# Fitting a helical minibinder to a DUF3806 domain

The surface this binder covers, on a DUF3806 domain-containing protein from Bacteroidota, is a patch of strands bordered by loops. The strands mix methionine and tryptophan with polar amides, while the loops offer aromatic rings. All structures and outcomes here are model predictions, so experiments might tell a different story.

Target sequence: MNSVLKNTINYRKEWNKKLKKMIINNLEKIVKESGLKAEVIVHDQYEGLEAISLFAGAKESGIYEKVSDGVKKPLIRTGGMLMFQQLFNGKISIWVNYPYIEGIGDPKAPKMLEIVRPHELKEVNILRYAEQFVEAITEWEDYDDDLPPAAGIGFNHQAASIK

Starting binder, 84 residues: MSSKEILKILGKLLKKAQEDGSGGKIDFPKELKKLIKNVTPENFEELERLAKKYAKKFPNPYYRISVLNVLAEIREELAEEEEQ

Modelled complex:
Amino acid sequence: MNSVLKNTINYRKEWNKKLKKMIINNLEKIVKESGLKAEVIVHDQYEGLEAISLFAGAKESGIYEKVSDGVKKPLIRTGGMLMFQQLFNGKISIWVNYPYIEGIGDPKAPKMLEIVRPHELKEVNILRYAEQFVEAITEWEDYDDDLPPAAGIGFNHQAASIK
Amino acid sequence: MSSKEILKILGKLLKKAQEDGSGGKIDFPKELKKLIKNVTPENFEELERLAKKYAKKFPNPYYRISVLNVLAEIREELAEEEEQ
């Protein structure tokens, strides 16, 4: 008997029956109790790749791009995202996606925090990942404040130079 | 799941991400589509490089992260299939 297949079936059952709702409820509780300006988003369009994310929103960056004579377009700063994503093998991957400013280089590559089995993901773990998320986007914001805008053809300094 | 089944999902993810592109459409090169159809252990690194390059431009982080996860699972499945 293939134990990998049996585990996959059991892990998917845990996600469907309990874990998905528990993640949603805990992230919503964190937002409500902390006052964090973020939104819980459900991504359920692909079976086996469903995800729950905490998204820190978008706002104008204060930077404008000239589109044509007399017309300026504000560049949007997209907040970061913490994501709990189901894998096809039934395990859960936890990721941070960093903020970025539209039109200024490339976004920094997402960082994987951990891959866990469904039963390993408890309320205390969700809180810890949320804390790591806030720390990561805070560090990104401090780093971004120190960088001048790229001149000419730009690289994304944040992705390349930090590691 | 087989690597071929996962590859079909990768193709659907890339197409949907293109359709959801903010402010315009992201054109996928035909080379990427060809690689998805006929991936082998030998050409997987090129598929991975191209898919990551285009996923980086997606405004929706769900698609960026999904592509990374799917590529990792394809790599695992290709390795298993080769050993058999």

Binder helix 4 lies across the strands, and helix 1 meets target loop residues Y46 and F88. Each design is built on the current lead, the best so far. Residues belong to the binder unless marked as the target's.

## Helix 4 across the strands

E73->W scores below the starting design. The glutamate packs against target L87 and F88 and hydrogen-bonds to the backbone of target F88 and N89. Tryptophan keeps only the packing with target F88, and the binder shifts, losing contacts at K56, L68 and N69. The large ring probably fits this loop poorly.

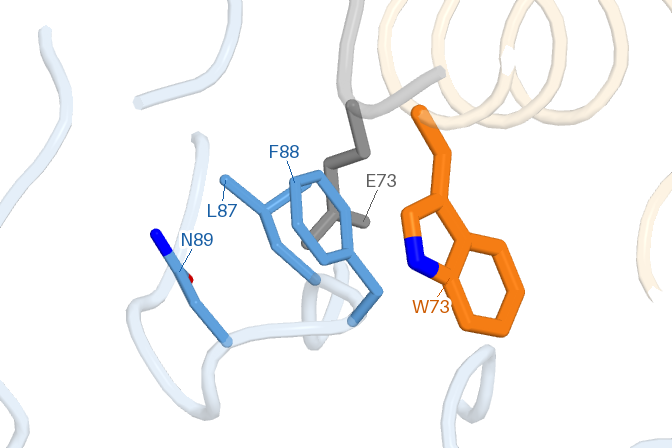
E73->W beside target L87, F88 and N89, with the old side chain gray, the new one orange and target residues blue. The close-ups each come from a single predicted structure, whose polar contacts are dashed; some don't hold up in repeat predictions, and the text doesn't count them.

N69->F is predicted to diminish binding sharply. The asparagine hydrogen-bonds to target Q85, S93 and W95, which phenylalanine cannot do. The binder moves to target V124, L127 and R128, suggesting that the small amide helps hold it at the original site.

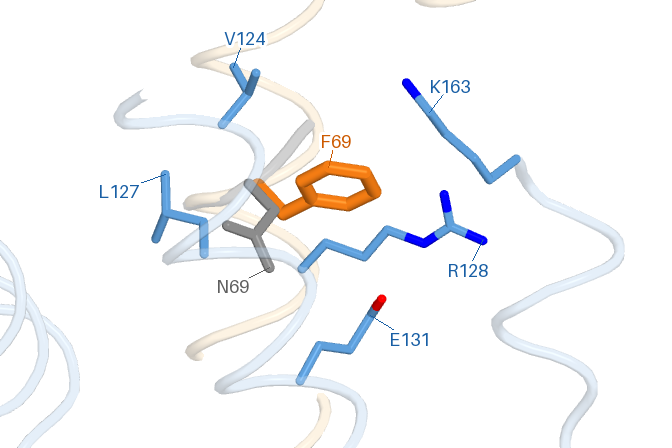
N69->F near target V124, L127 and R128, with the two binders overlaid.

With Y62->F/S66->H/N69->Y/E73->V, predicted binding is far weaker. All four original residues make hydrogen bonds, including one from S66 to target Q85. Their replacements sit on a different patch, around target L127 and E131, and no single edit can be blamed.

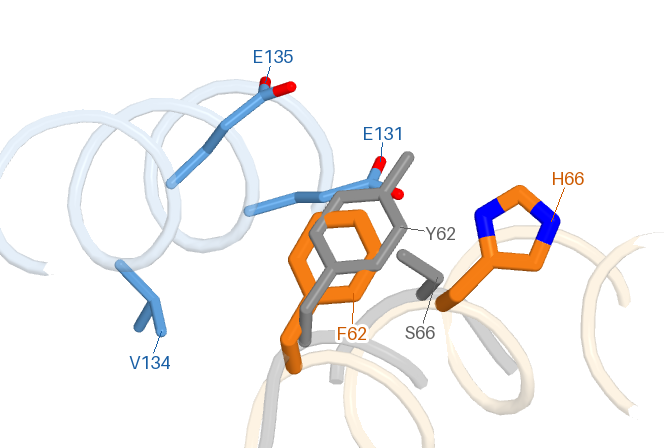
Y62->F/S66->H near target E131, V134 and E135, with the binders overlaid.

P59->L/I65->L/S66->T/N69->L also scores far below the start. I65 normally rests on target M83, W95 and P110, but L65 ends up against target A130, E131 and V134. Losing the N69 amide again may contribute to the move.

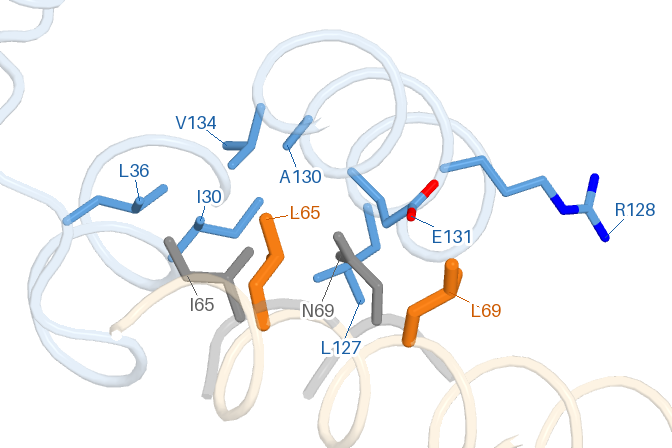
I65->L/N69->L near target L127, R128, E131 and V134, with the binders overlaid.

## Helix 1 and the ends of helix 4

Predicted binding is much weaker for L13->R/Y63->F/R64->M/E73->S. In the start, L13 lies against target Y46 and R64 hydrogen-bonds to target N97. Adding charge at the first and removing the donor at the second could both hurt, but the variant cannot be placed reliably.

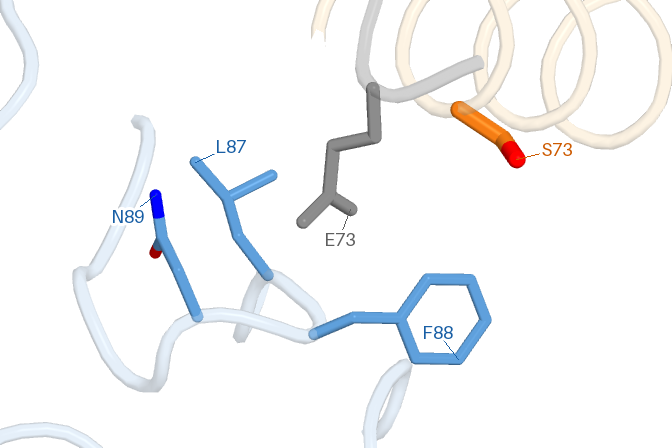
E73->S overlaid on the starting pose, beside target L87, F88 and N89.

L7->A/L14->F/K56->S/Y62->F scores about level with the start, which remains the current lead. Positions 7 and 14 make no lasting target contact, and S56 gives up the lysine's contact with target D106. F62 loses the hydrogen bond to the backbone of target L49 but still meets target H43 and M83, so the hydroxyl looks dispensable.

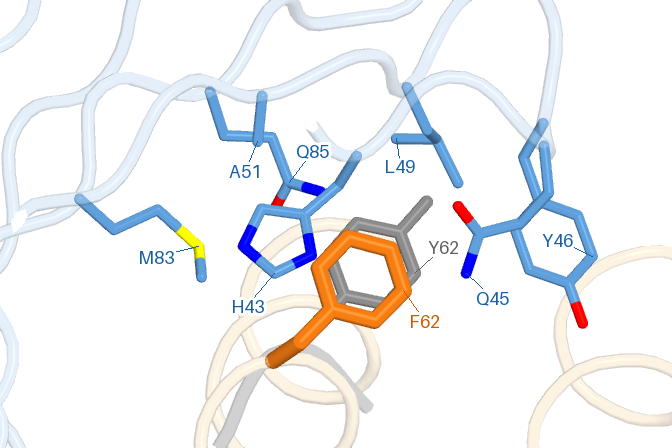
Y62->F among target H43, Q45, Y46, L49 and M83.

I9->L/P61->I/Y63->T/V70->F is predicted to diminish binding greatly. Beforehand, P61 sits against target M81 and N97, while I9 and V70 both touch target F88. The new shapes may spoil that fit, though no dependable pose emerges to show how.

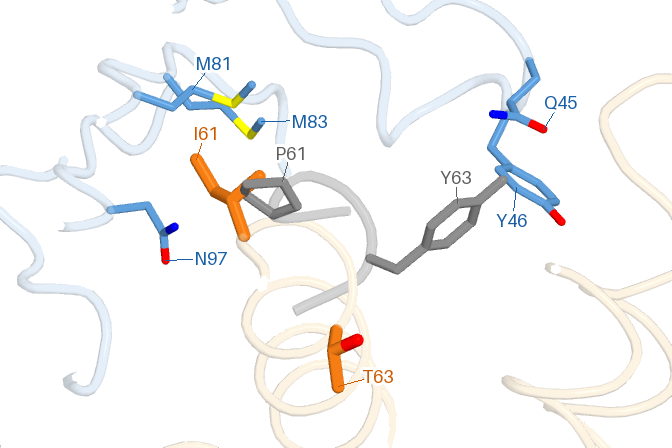
P61->I/Y63->T overlaid on the starting pose, near target Y46, M81 and N97.

L13->V alone scores far below the current lead. The binder's placement becomes uncertain. Valine is shorter than leucine and less favorable in a helix, so it may support the contact with target Y46 poorly.

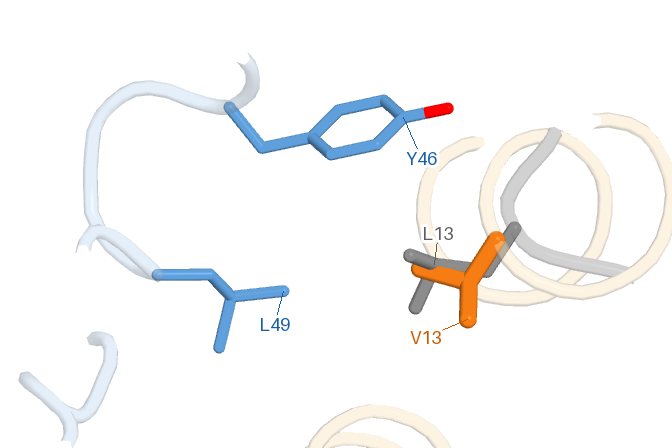
L13->V overlaid on the starting pose, beside target Y46 and L49.

L13->Q likewise makes predicted binding far weaker. A polar amide replaces the hydrocarbon against target Y46, and again there is no trustworthy pose. Together, these two designs suggest that both leucine's shape and its nonpolar character matter.

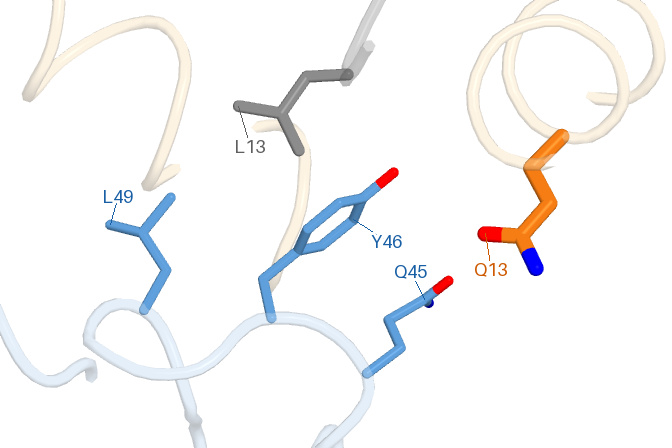
L13->Q overlaid on the starting pose, beside target Q45, Y46 and L49.

K16->E is predicted to boost binding, and this design becomes the current lead. Where lysine only grazes target Y46, glutamate packs against it and forms a hydrogen bond, plausibly accepting it from the tyrosine hydroxyl. K12 now reaches that ring too. These gains apparently outweigh the contacts lost between K56 and target D106, and between Y62 and target L49 and A51.

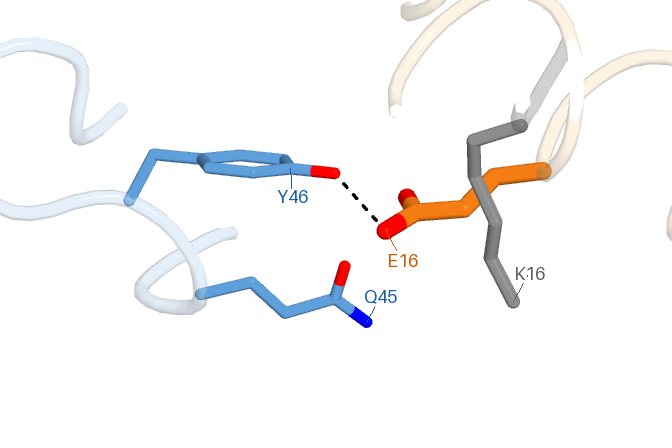
K16->E beside target Q45 and Y46.

## The strand face and its flanking loops

E16->I/F58->L/P61->V/Y62->I scores far below the new lead. Isoleucine cannot hydrogen-bond to target Y46, and position 62 loses the ring that lies against target H43 and M83. Either could matter, but the new contacts are too uncertain to read.

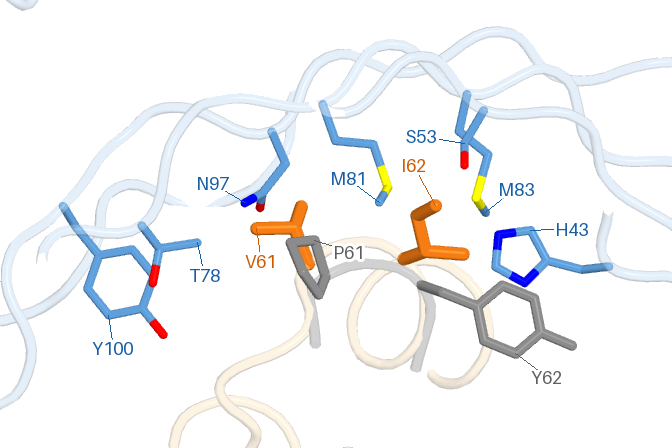
P61->V/Y62->I overlaid on the lead's pose, near target H43, M81, M83 and N97.

For K12->V/Y62->K/R64->I/E73->M, predicted binding is much weaker. The edits remove the ring at 62 and the groups that bond to target N97 and the backbone of target F88. No convincing docking remains, and the effects cannot be separated.

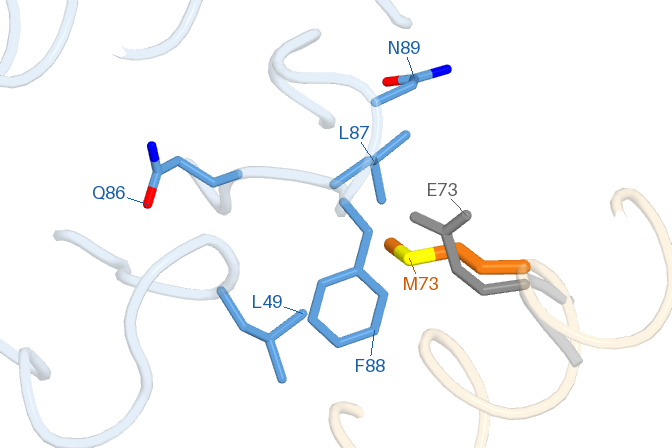
E73->M overlaid on the lead's pose, near target L87, F88 and N89.

L13->K/E16->R/N60->K/E73->K is predicted to diminish binding severely. Four positive side chains arrive, two of them replacing partners of target Y46, and the binder finds no clear position. Given the earlier single edits, losing L13 might be enough to explain this.

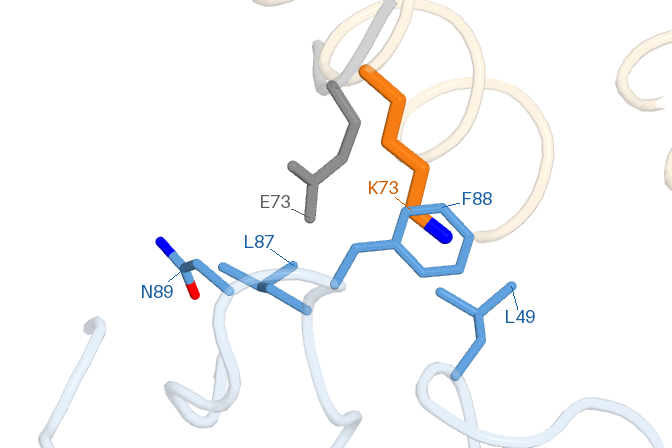
E73->K overlaid on the lead's pose, near target L49, L87, F88 and N89.

M1->Y/K56->N/R64->D/I65->R scores far below the current lead as well. Aspartate probably cannot reproduce arginine's bond to target N97, and R65 puts charge where isoleucine meets the largely nonpolar target M83, W95 and P110. Without a reliable pose, both explanations are inferences.

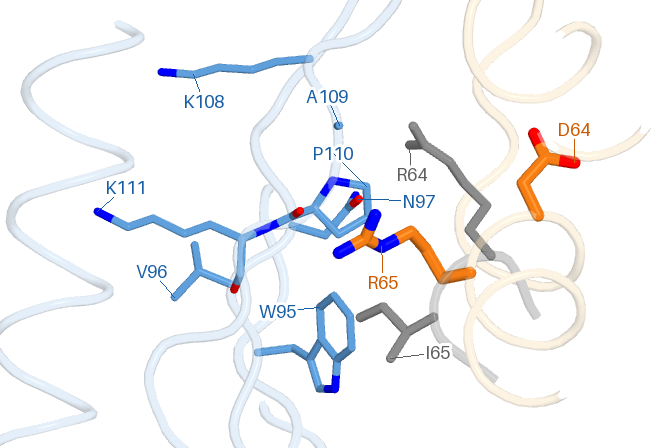
R64->D/I65->R overlaid on the lead's pose, near target W95, N97 and P110.

Y62->F by itself leaves predicted binding essentially unchanged, so the current lead stays. Phenylalanine retains the contacts with target H43 and M83 and adds target Q45, further evidence that the ring does the work here.

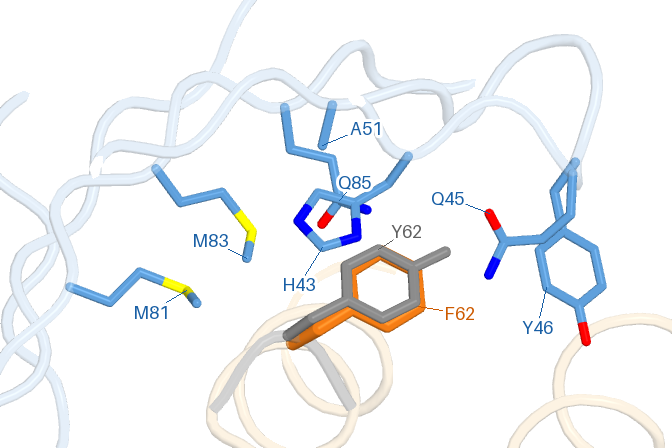
Y62->F among target H43, Q45 and M83.

With L13->V/R64->S/S66->V/V70->F, predicted binding is far weaker. V13 still touches target Y46, and F70 meets target L49 and F88. However, position 64 loses its bond to target N97, and positions 66 and 69 both lose theirs to target Q85. The larger ring at 70 apparently cannot compensate, and L13->V is already costly alone.

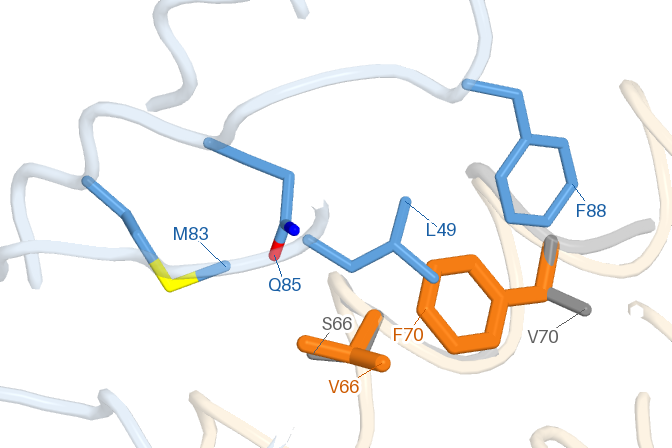
S66->V/V70->F near target L49, M83, Q85 and F88.

G23->K/Y62->F/A72->F/E73->Q scores above the current lead and replaces it. A72 has no consistent target contact, whereas F72 reaches the nonpolar target M112 and I115. Q73 preserves the bond to the backbone of target F88 and also touches target L87, while K23 makes no lasting contact.

Nearby, I65 gains contacts with target M81 and N97, although N69 loses its bonds to target S93 and W95. Since Y62->F is neutral alone, the extra packing at 72 is a plausible source of the gain, but no design isolates it.

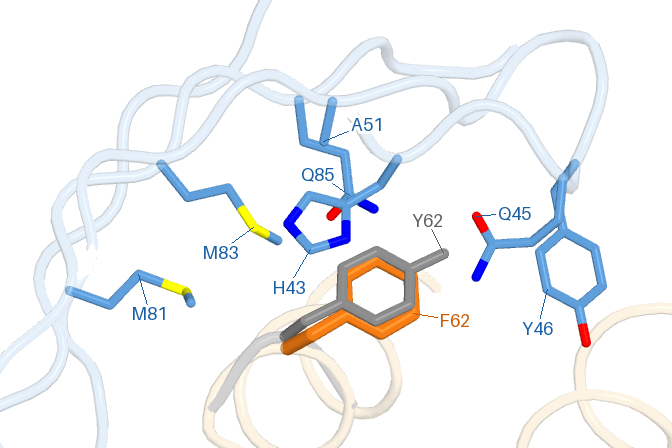
Y62->F beside target H43, Q45, M81 and M83.

## What this surface wants

That last design is the best overall and scores far above the start. It carries K16->E/G23->K/Y62->F/A72->F/E73->Q.

Final sequence: MSSKEILKILGKLLKEAQEDGSKGKIDFPKELKKLIKNVTPENFEELERLAKKYAKKFPNPFYRISVLNVLFQIREELAEEEEQ

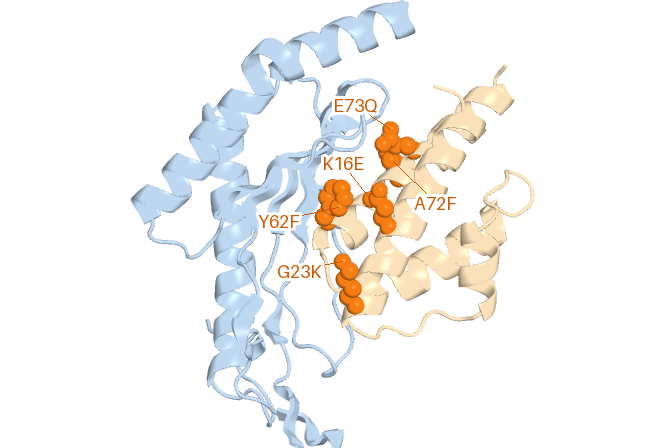
The final complex, with the target pale blue, the binder pale orange and side chains that differ from the start as orange spheres.

On the strands, the predictions favor a helix that mixes nonpolar packing with hydrogen bonds. P61, I65 and L68 cover target M81, M83, W95 and P110, and either tyrosine or phenylalanine serves at 62. R64 bonds to target N97, and the small polar S66 and N69 pair with target Q85. Phenylalanine at 72 extends the contact to target M112 and I115, though its individual benefit is untested.

At the loops, they favor leucine at 13 and glutamate at 16 against target Y46. Target F88 takes nonpolar packing from M1, I6 and I9, with glutamate or glutamine at 73 bonding to its backbone.

They argue against shortening L13 or making it polar, replacing N69 with a bulky hydrophobic residue, and putting tryptophan at 73. Removing R64, S66 or the ring at 62, or adding charge at 65, also looks risky, though that evidence comes only from combined edits.